# Editing a minibinder against a Virgibacillus PrcB family protein

An isoleucine on one loop of the target lies among side chains from two binder helices and a binder loop. The target is a PrcB family protease complex subunit from Virgibacillus, possibly just one domain of it, and the binder is a helical protein of 91 residues. Every structure and binding outcome here is computed, not measured.

Target sequence: MSDKLAFQKTKVDAAPDNVQEWIRQNRSKQQNKVFRENGKTYVVILLGQKTTGGYNVEMEQIRRAKTENGNSINLVSYSVTEPEQGSINIQVLTYPMAIAVLDGEVKGEFQFKRKKNGEK

Starting binder: SEKRRFKKVAEILSKVLKSARTNSPAAKRLMKKLLEAVKKKDSVEEARKYLKKLKEENKDNPIAYQVIEDFENYFENAIFDYMDEIRKALQ

Predicted structure:
Amino acid sequence: MSDKLAFQKTKVDAAPDNVQEWIRQNRSKQQNKVFRENGKTYVVILLGQKTTGGYNVEMEQIRRAKTENGNSINLVSYSVTEPEQGSINIQVLTYPMAIAVLDGEVKGEFQFKRKKNGEK
Amino acid sequence: SEKRRFKKVAEILSKVLKSARTNSPAAKRLMKKLLEAVKKKDSVEEARKYLKKLKEENKDNPIAYQVIEDFENYFENAIFDYMDEIRKALQ
């Protein structure tokens, strides 16, 4: 019995117009949002504007979970790669983001958890 | 047309890469090779497939993997910037 939700990773130009417009307006900000559109659910993670390459956002998992109050939520786990000091540095403005699409208009609140990329 | 969209995207990406400062001449050389290879593709989707395959082929080479991944992100930004140009022109 799996609490994981199936999703596919997609690109901005494959998203509905309202999702694309929201990204255009907000991609310089660190912000997350969920859209329910045409029988699909789009989960968007924006990391905001960066001044170099070396950043990447990966959607790791979406699963049903319960809060301390017993409420059912959809928990999005994601990871972020950041450039290491002394590594390759390419000075280009970037807007790291991830977009997931799920079949159906998934009910309930979405919450986001950033997994730590360990020095560990 | 799809060919014109792709040509415009490639032009945007070329300008970004010309102005990019880097601490790695090897990375810049690879970026230039990636740009030339992408320019030979017929569409955005062909370019995406090519880059995804190339990144997987280099998963055991951290430097190449990072350069290809950065290039993918720059390519996606160029696509987005082109779309923004189109939307502004329709206002």

That isoleucine is the target's I88, in a stretch running from S87 to Y95. The site also includes the target's G53 to N56 and a largely charged patch with K11, D13, R24 and R27. Each step edits the binder and is compared with the working design, the best so far.

## A20->S/I79->K

Q: Is A20->S/I79->K predicted to compromise binding?

A: Yes, severely, so both edits are dropped. Binder loop position 20 only grazes target I90, Q91 and V92 with either side chain. In helix 4, K79 adds a salt bridge to target D13, but binder M83 loses its packing against D13 and Q20. The new charge pair does not rescue the variant, and neither edit can be blamed alone.

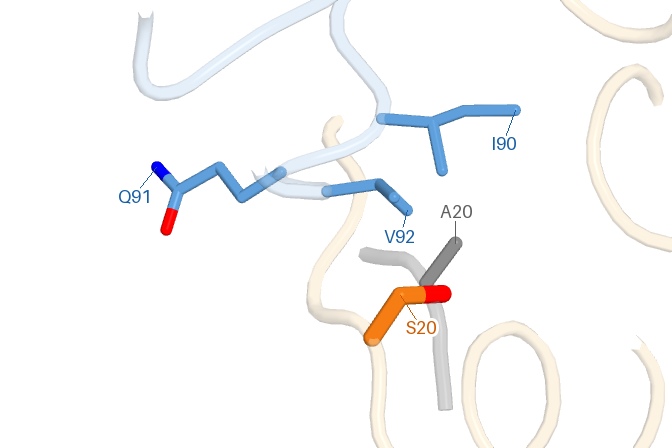
A20->S beside target I90, Q91 and V92, with the old side chain gray, the new one orange and target residues blue. Each close-up shows one of several predicted models, with close polar atoms joined by dashes; the discussion ignores those that don't recur across predictions.

## R21->V

Q: Would R21->V hurt how the binder sticks in the model?

A: Yes, it is predicted to hurt, and R21 stays. Both residues at this loop position pack against target Q91 and share a backbone hydrogen bond with it. The contacts leave the loss unexplained, though a branched valine may suit the loop's shape less well.

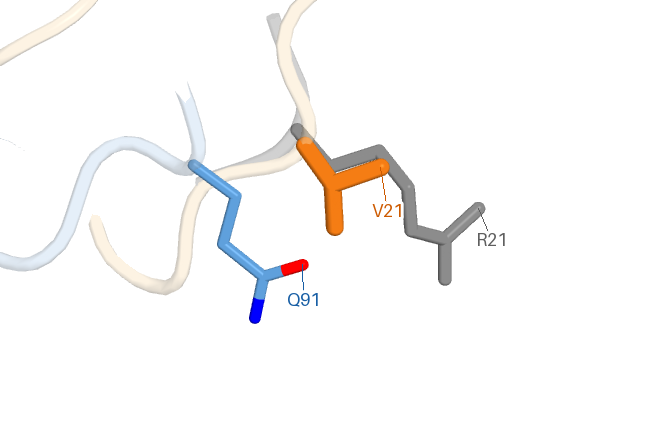
R21->V beside target Q91.

## R48->V

Q: Is the R48->V variant expected to bind less or more avidly than the working design?

A: Less avidly, so R48 is kept. From helix 3, the arginine packs against target K11 and forms a salt bridge with target D13. Valine keeps the packing but cannot pair with an acid, which probably accounts for the drop.

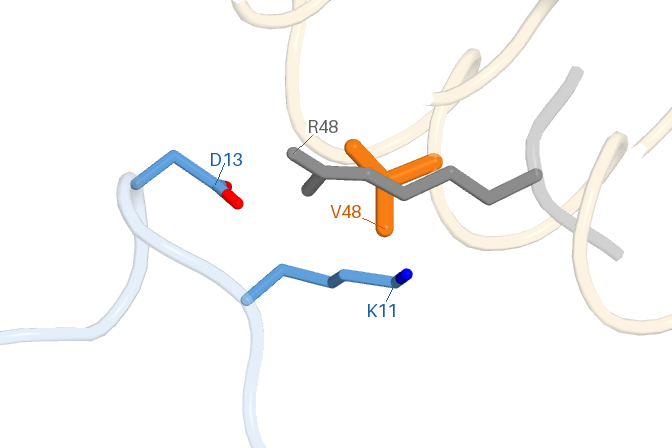
R48->V with target K11 and D13.

## R21->K/Y74->H

Q: Should I prioritize R21->K/Y74->H?

A: No, predicted binding falls sharply, and the pair is discarded. K21 retains the backbone bond to target Q91 but stops packing against it. In helix 4, Y74 touches target G53, I90, V92 and T94, whereas the smaller, polar histidine reaches only V92. Binder V16 also loses V92. Either edit could be responsible.

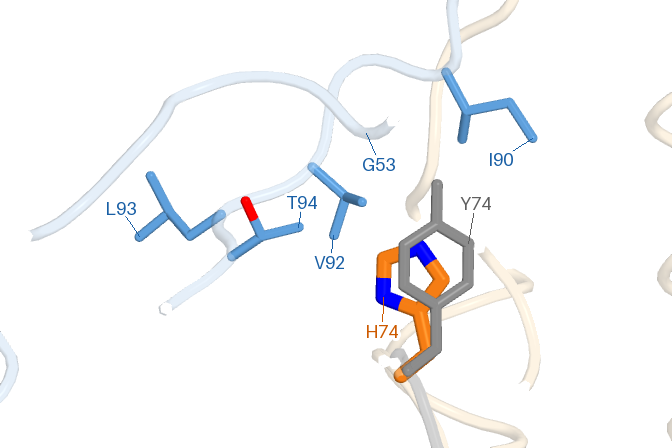
Y74->H among target G53, I90, V92, L93 and T94.

## R87->Q

Q: Should I expect R87->Q to leave binding intact or change it?

A: It should leave it about intact, and the working design stands. Glutamine in helix 4 packs against target R24 as arginine does, without bringing two positive charges together. Binder N73 gains a hydrogen bond to target N56. Any repulsion from R24 apparently costs little.

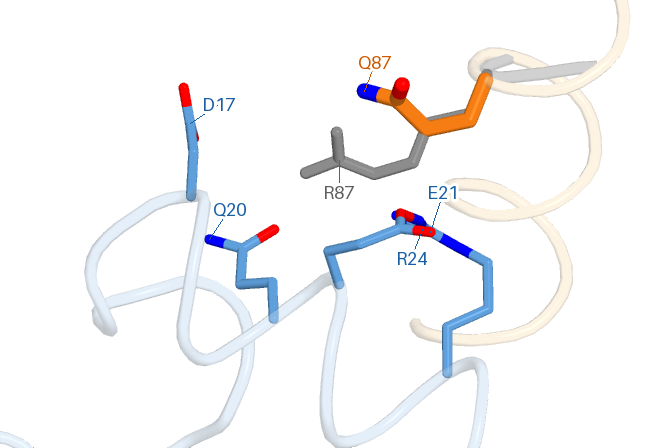
R87->Q near target D17, Q20, E21 and R24.

## P62->K

Q: Does P62->K compromise modelled binding?

A: No, it improves it, and K62 joins the working design. Neither residue makes a lasting contact with the target, so the interface offers no explanation. Replacing proline may change how helix 4 begins, next to binder I63, which rests on target I88.

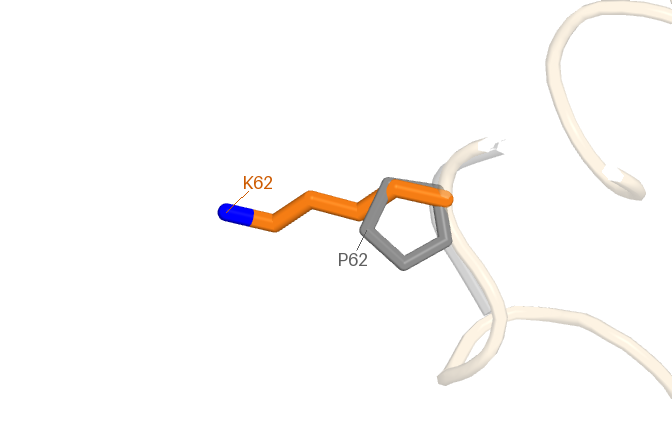
P62->K, with no target residue near enough to draw.

## A27->I/E69->K/N77->D

Q: Would A27->I/E69->K/N77->D hurt the binder's predicted grip?

A: Yes, it should, and the set is rejected. In helix 2, I27 reaches target I90 as well as I88. In helix 4, K69 still packs against target N56, while D77 loses the asparagine's hydrogen bond to the target's L93 backbone. Binder T22 and N23 lose bonds to the backbone of target N89 and S87, respectively. The bulkier I27 might crowd that binder loop, but its effect is not isolated.

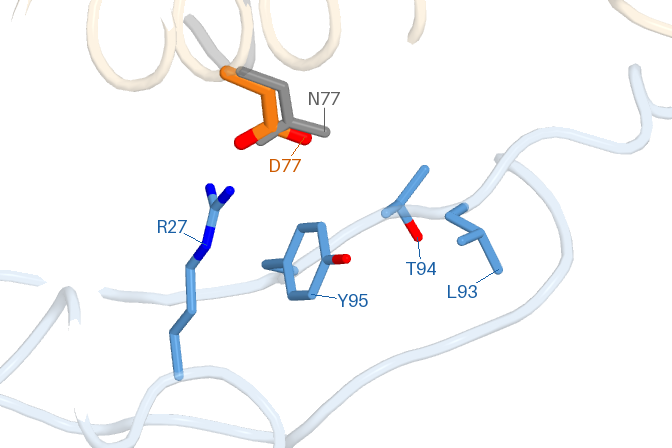
N77->D near target R27, L93, T94 and Y95.

## E69->W/E76->L/D81->E

Q: Is the E69->W/E76->L/D81->E variant predicted to bind less or more avidly?

A: Far less avidly, and nothing is carried forward. In the working design, these helix 4 positions pack against target N56, pack against K11 and form a salt bridge with R27, respectively. The variant cannot be placed reliably on the target, so there are no new contacts to interpret.

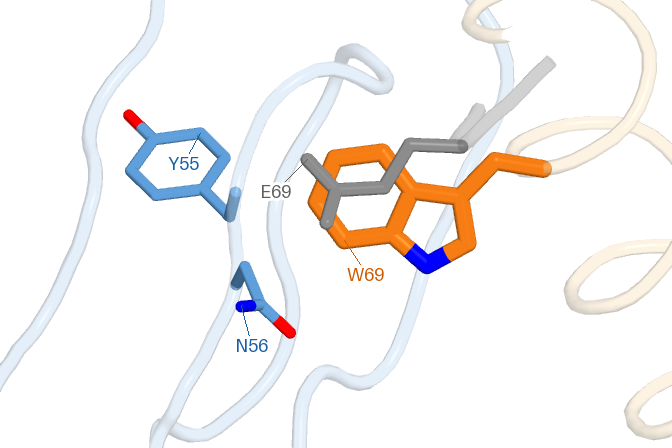
E69->W beside target Y55 and N56.

## Y74->L

Q: Should I prioritize Y74->L?

A: Yes, predicted binding rises, and L74 is adopted. Of the tyrosine's partners on the target, leucine keeps only V92. Meanwhile binder A20 settles against target I90, and binder R87 forms a salt bridge with target E21. Histidine also kept only V92, in a pair that fared badly, so shrinking the residue may not be enough. A compact, nonpolar side chain plausibly suits this greasy stretch.

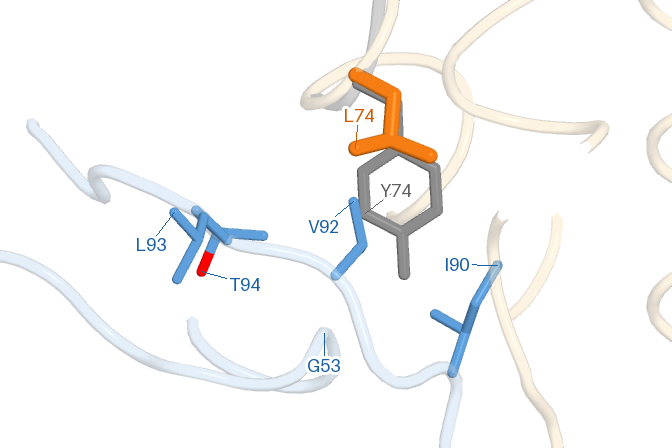
Y74->L among target G53, I90, V92, L93 and T94.

## E69->R/E76->D

Q: Should I expect E69->R/E76->D to leave binding intact or change it?

A: Expect a change for the better, and both edits are kept. R69 packs against target N56 as the glutamate did. The shorter D76 withdraws from target K11 and from the like charge of D13, while binder V44 and R48 now pack against D13 and binder I79 and M83 no longer do. Less repulsion may help, though the credit belongs to the pair.

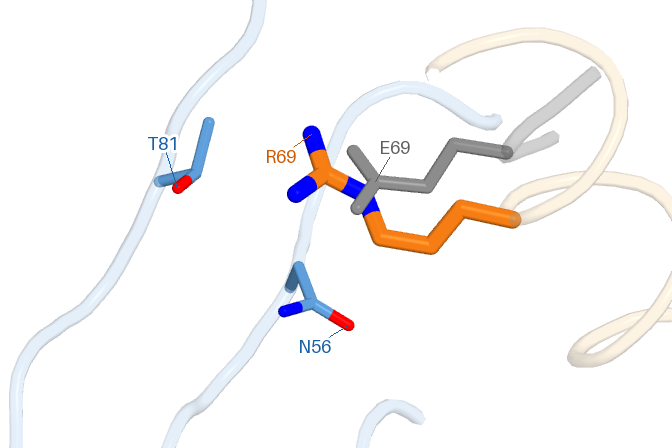
E69->R near target N56 and T81.

## A10->I/N77->D/F80->I

Q: Does A10->I/N77->D/F80->I compromise predicted binding?

A: No, it is an improvement, and all three enter the working design. Position 10, in helix 1, has no steady target partner before or after. D77 trades the bond to the target's L93 backbone for one to the Y95 backbone, and its own backbone bonds to target R27. In helix 4, I80 gives up the phenylalanine's contact with target M97 but keeps V12, I23, R24 and R27. D77 also appeared in a losing set, so its worth may depend on its neighbors.

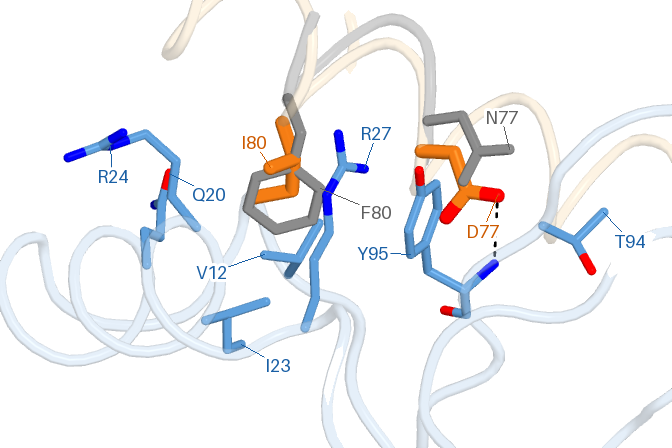
F80->I and N77->D with target V12, I23, R24, R27 and Y95.

## R5->Q/S24->Y/I80->V

Q: Would R5->Q/S24->Y/I80->V hurt how the binder sticks?

A: No, the prediction shows little effect, and the working design is unchanged. In helix 1, Q5 gives up what is by now a faint contact with target D13. Loop residue Y24 packs against target I88 as serine does. V80 no longer reaches target I23 but holds V12, R24 and R27, suggesting that a smaller hydrophobic residue is tolerated here.

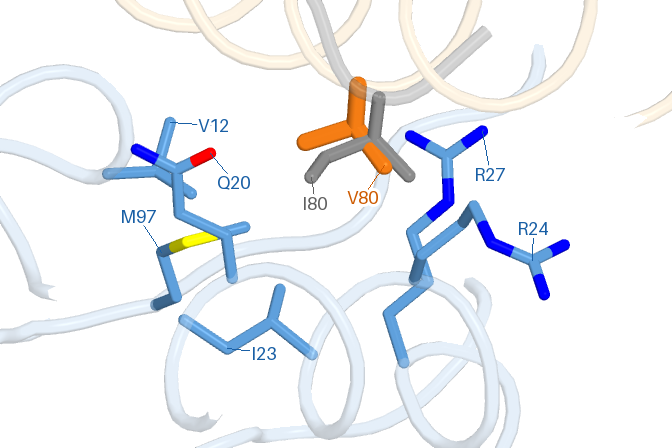
I80->V among target V12, I23, R24 and R27.

## R69->I/L74->Y/D76->V

Q: Is the R69->I/L74->Y/D76->V variant expected to bind less or more avidly?

A: Much less avidly, so it is set aside. I69 stays on target N56, Y74 regains G53, I90, V92 and T94, and V76 packs against V12 and M97. However, binder N23 stops packing against target I88 and N89. The result fits the earlier preference for leucine at 74, without singling out that edit.

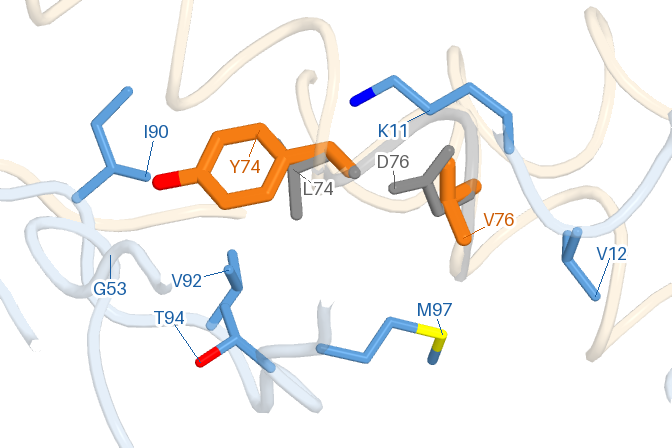
L74->Y and D76->V with target V12, G53, I90, V92, T94 and M97.

## R69->V/D77->N

Q: Should I prioritize R69->V/D77->N?

A: There is no particular reason to, since predicted binding barely moves, and R69 and D77 remain. V69 still packs against target N56. N77 bonds to the target's L93 backbone in place of Y95, and binder E72 gains a salt bridge with target K11. Unless the edits cancel out, neither charge seems essential.

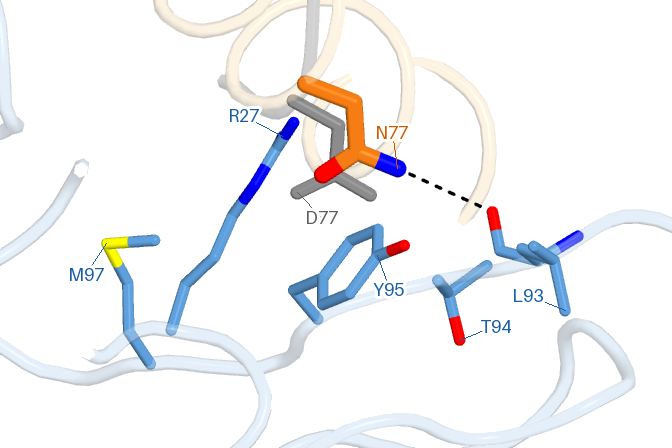
D77->N near target R27, L93, T94 and Y95.

## R48->K/I80->K

Q: Should I expect R48->K/I80->K to leave binding intact or change it?

A: Expect a change much for the worse, and both edits are dropped. No trustworthy arrangement of the complex emerges. Lysine at 80 would put a positive charge against the target's nonpolar V12 and I23 and its positive R24 and R27. That is a likely cause, although K48 may also pair less well than arginine with target D13.

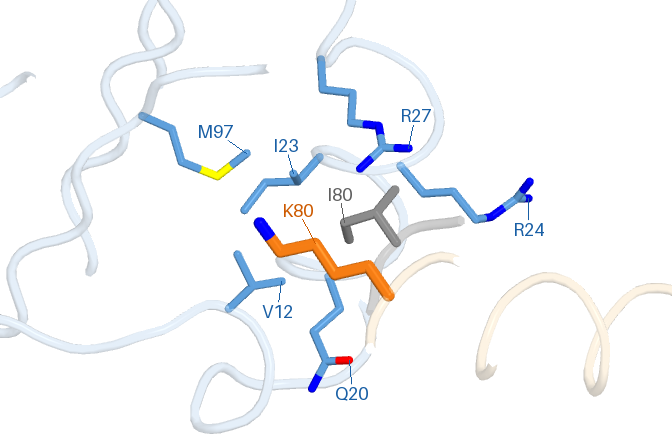
I80->K among target V12, I23, R24 and R27.

## V44->R/I63->M/E72->D

Q: Does V44->R/I63->M/E72->D compromise modelled binding?

A: No, it roughly matches the working design, which is retained. In helix 3, R44 packs against target D13 as valine does, without forming a salt bridge. In helix 4, M63 preserves the nonpolar contact with target I88, and D72 pairs with target K11. Binder N73 loses its bond to the target's Y55 backbone, so gains and losses may balance.

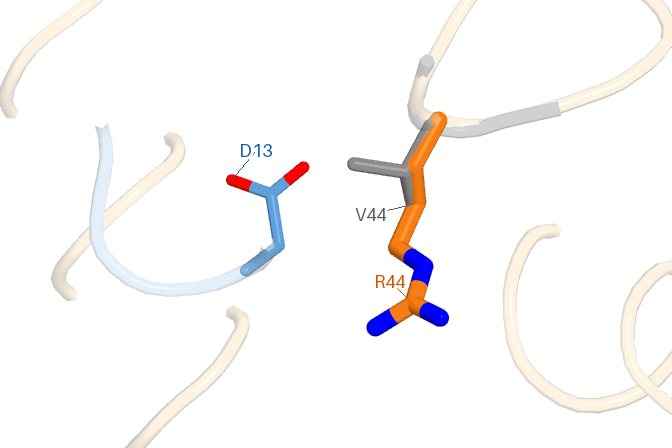
V44->R beside target D13.

## T22->V

Q: Would T22->V hurt the predicted interaction?

A: No, it likely has no real effect, and T22 stays. Valine has threonine's shape without the hydroxyl, so this loop residue still packs against target I90 but cannot bond to the N89 backbone. Binder A20 and V67 gain packing against target I90 and I88, respectively, which may compensate.

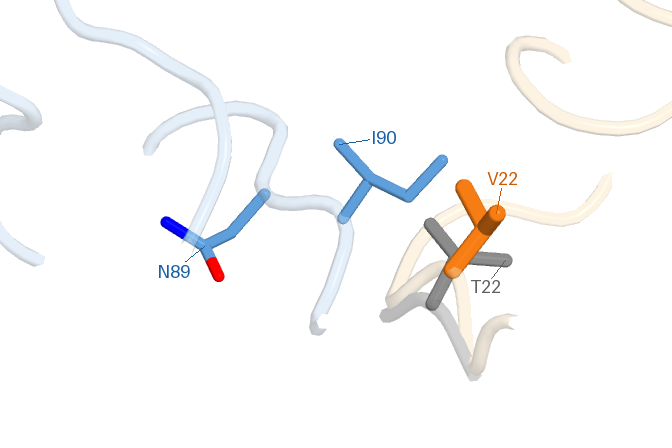
T22->V beside target N89 and I90.

## D76->A

Q: Is the D76->A variant predicted to bind less or more avidly?

A: About equally avidly, and D76 is retained. Aspartate only brushes target K11 and V12, and alanine only brushes V12. The acid evidently adds little here.

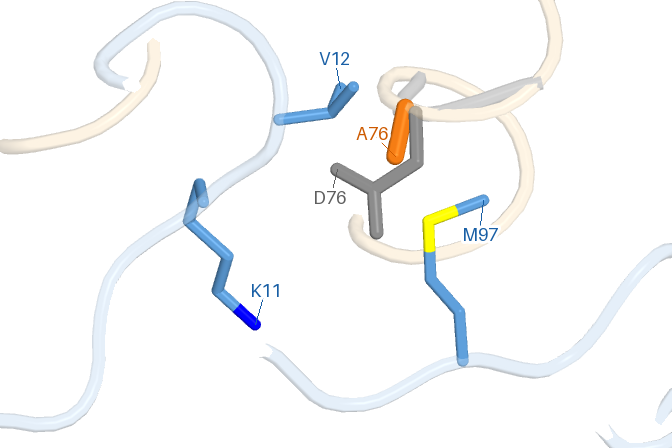
D76->A near target K11, V12 and M97.

## The resulting design

The best design overall carries A10->I/P62->K/E69->R/Y74->L/E76->D/N77->D/F80->I. It is predicted to bind far better than the starting binder, with a confidently modelled interface.

Final binder: SEKRRFKKVIEILSKVLKSARTNSPAAKRLMKKLLEAVKKKDSVEEARKYLKKLKEENKDNKIAYQVIRDFENLFDDAIIDYMDEIRKALQ

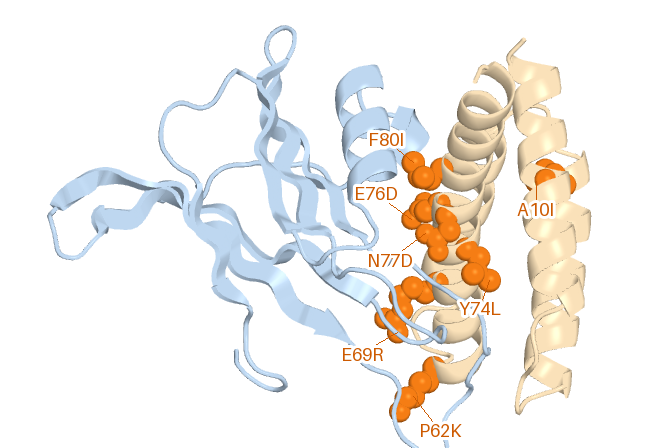
The whole final complex, with the target pale blue, the binder pale orange and side chains that differ from the start as orange spheres.

## What this target wants

Along the target's I88 loop, the predictions favor backbone hydrogen bonds surrounded by nonpolar packing. Binder R21, N23 and Q66 supply bonds, while A27, M31 and I63 cover target I88 and I90. Arginine is preferred to valine at 21, leucine to tyrosine at 74, and lysine to proline at 62, away from the interface. Polar D70 and N73 hold the target's backbone at G54 and Y55, and either aspartate or asparagine at 77 can bond to the backbone around L93 to Y95.

At the charged patch, the predictions favor arginine at 48 facing target D13 and a hydrophobic residue at 80 against V12 and the arginine stems. Acidic D81 and D84 pair with target R27 and R24 in the model, though neither is tested alone. Position 76 does well with a small side chain, and 22 and 87 have some latitude.

The predictions argue against removing the salt bridge from 48 and, less certainly because those edits come in combinations, against lysine at 79 or 80, bulky hydrophobic residues at 76 and changes that loosen binder N23 from the target loop. An added contact or salt bridge is not in itself a sign of better predicted binding.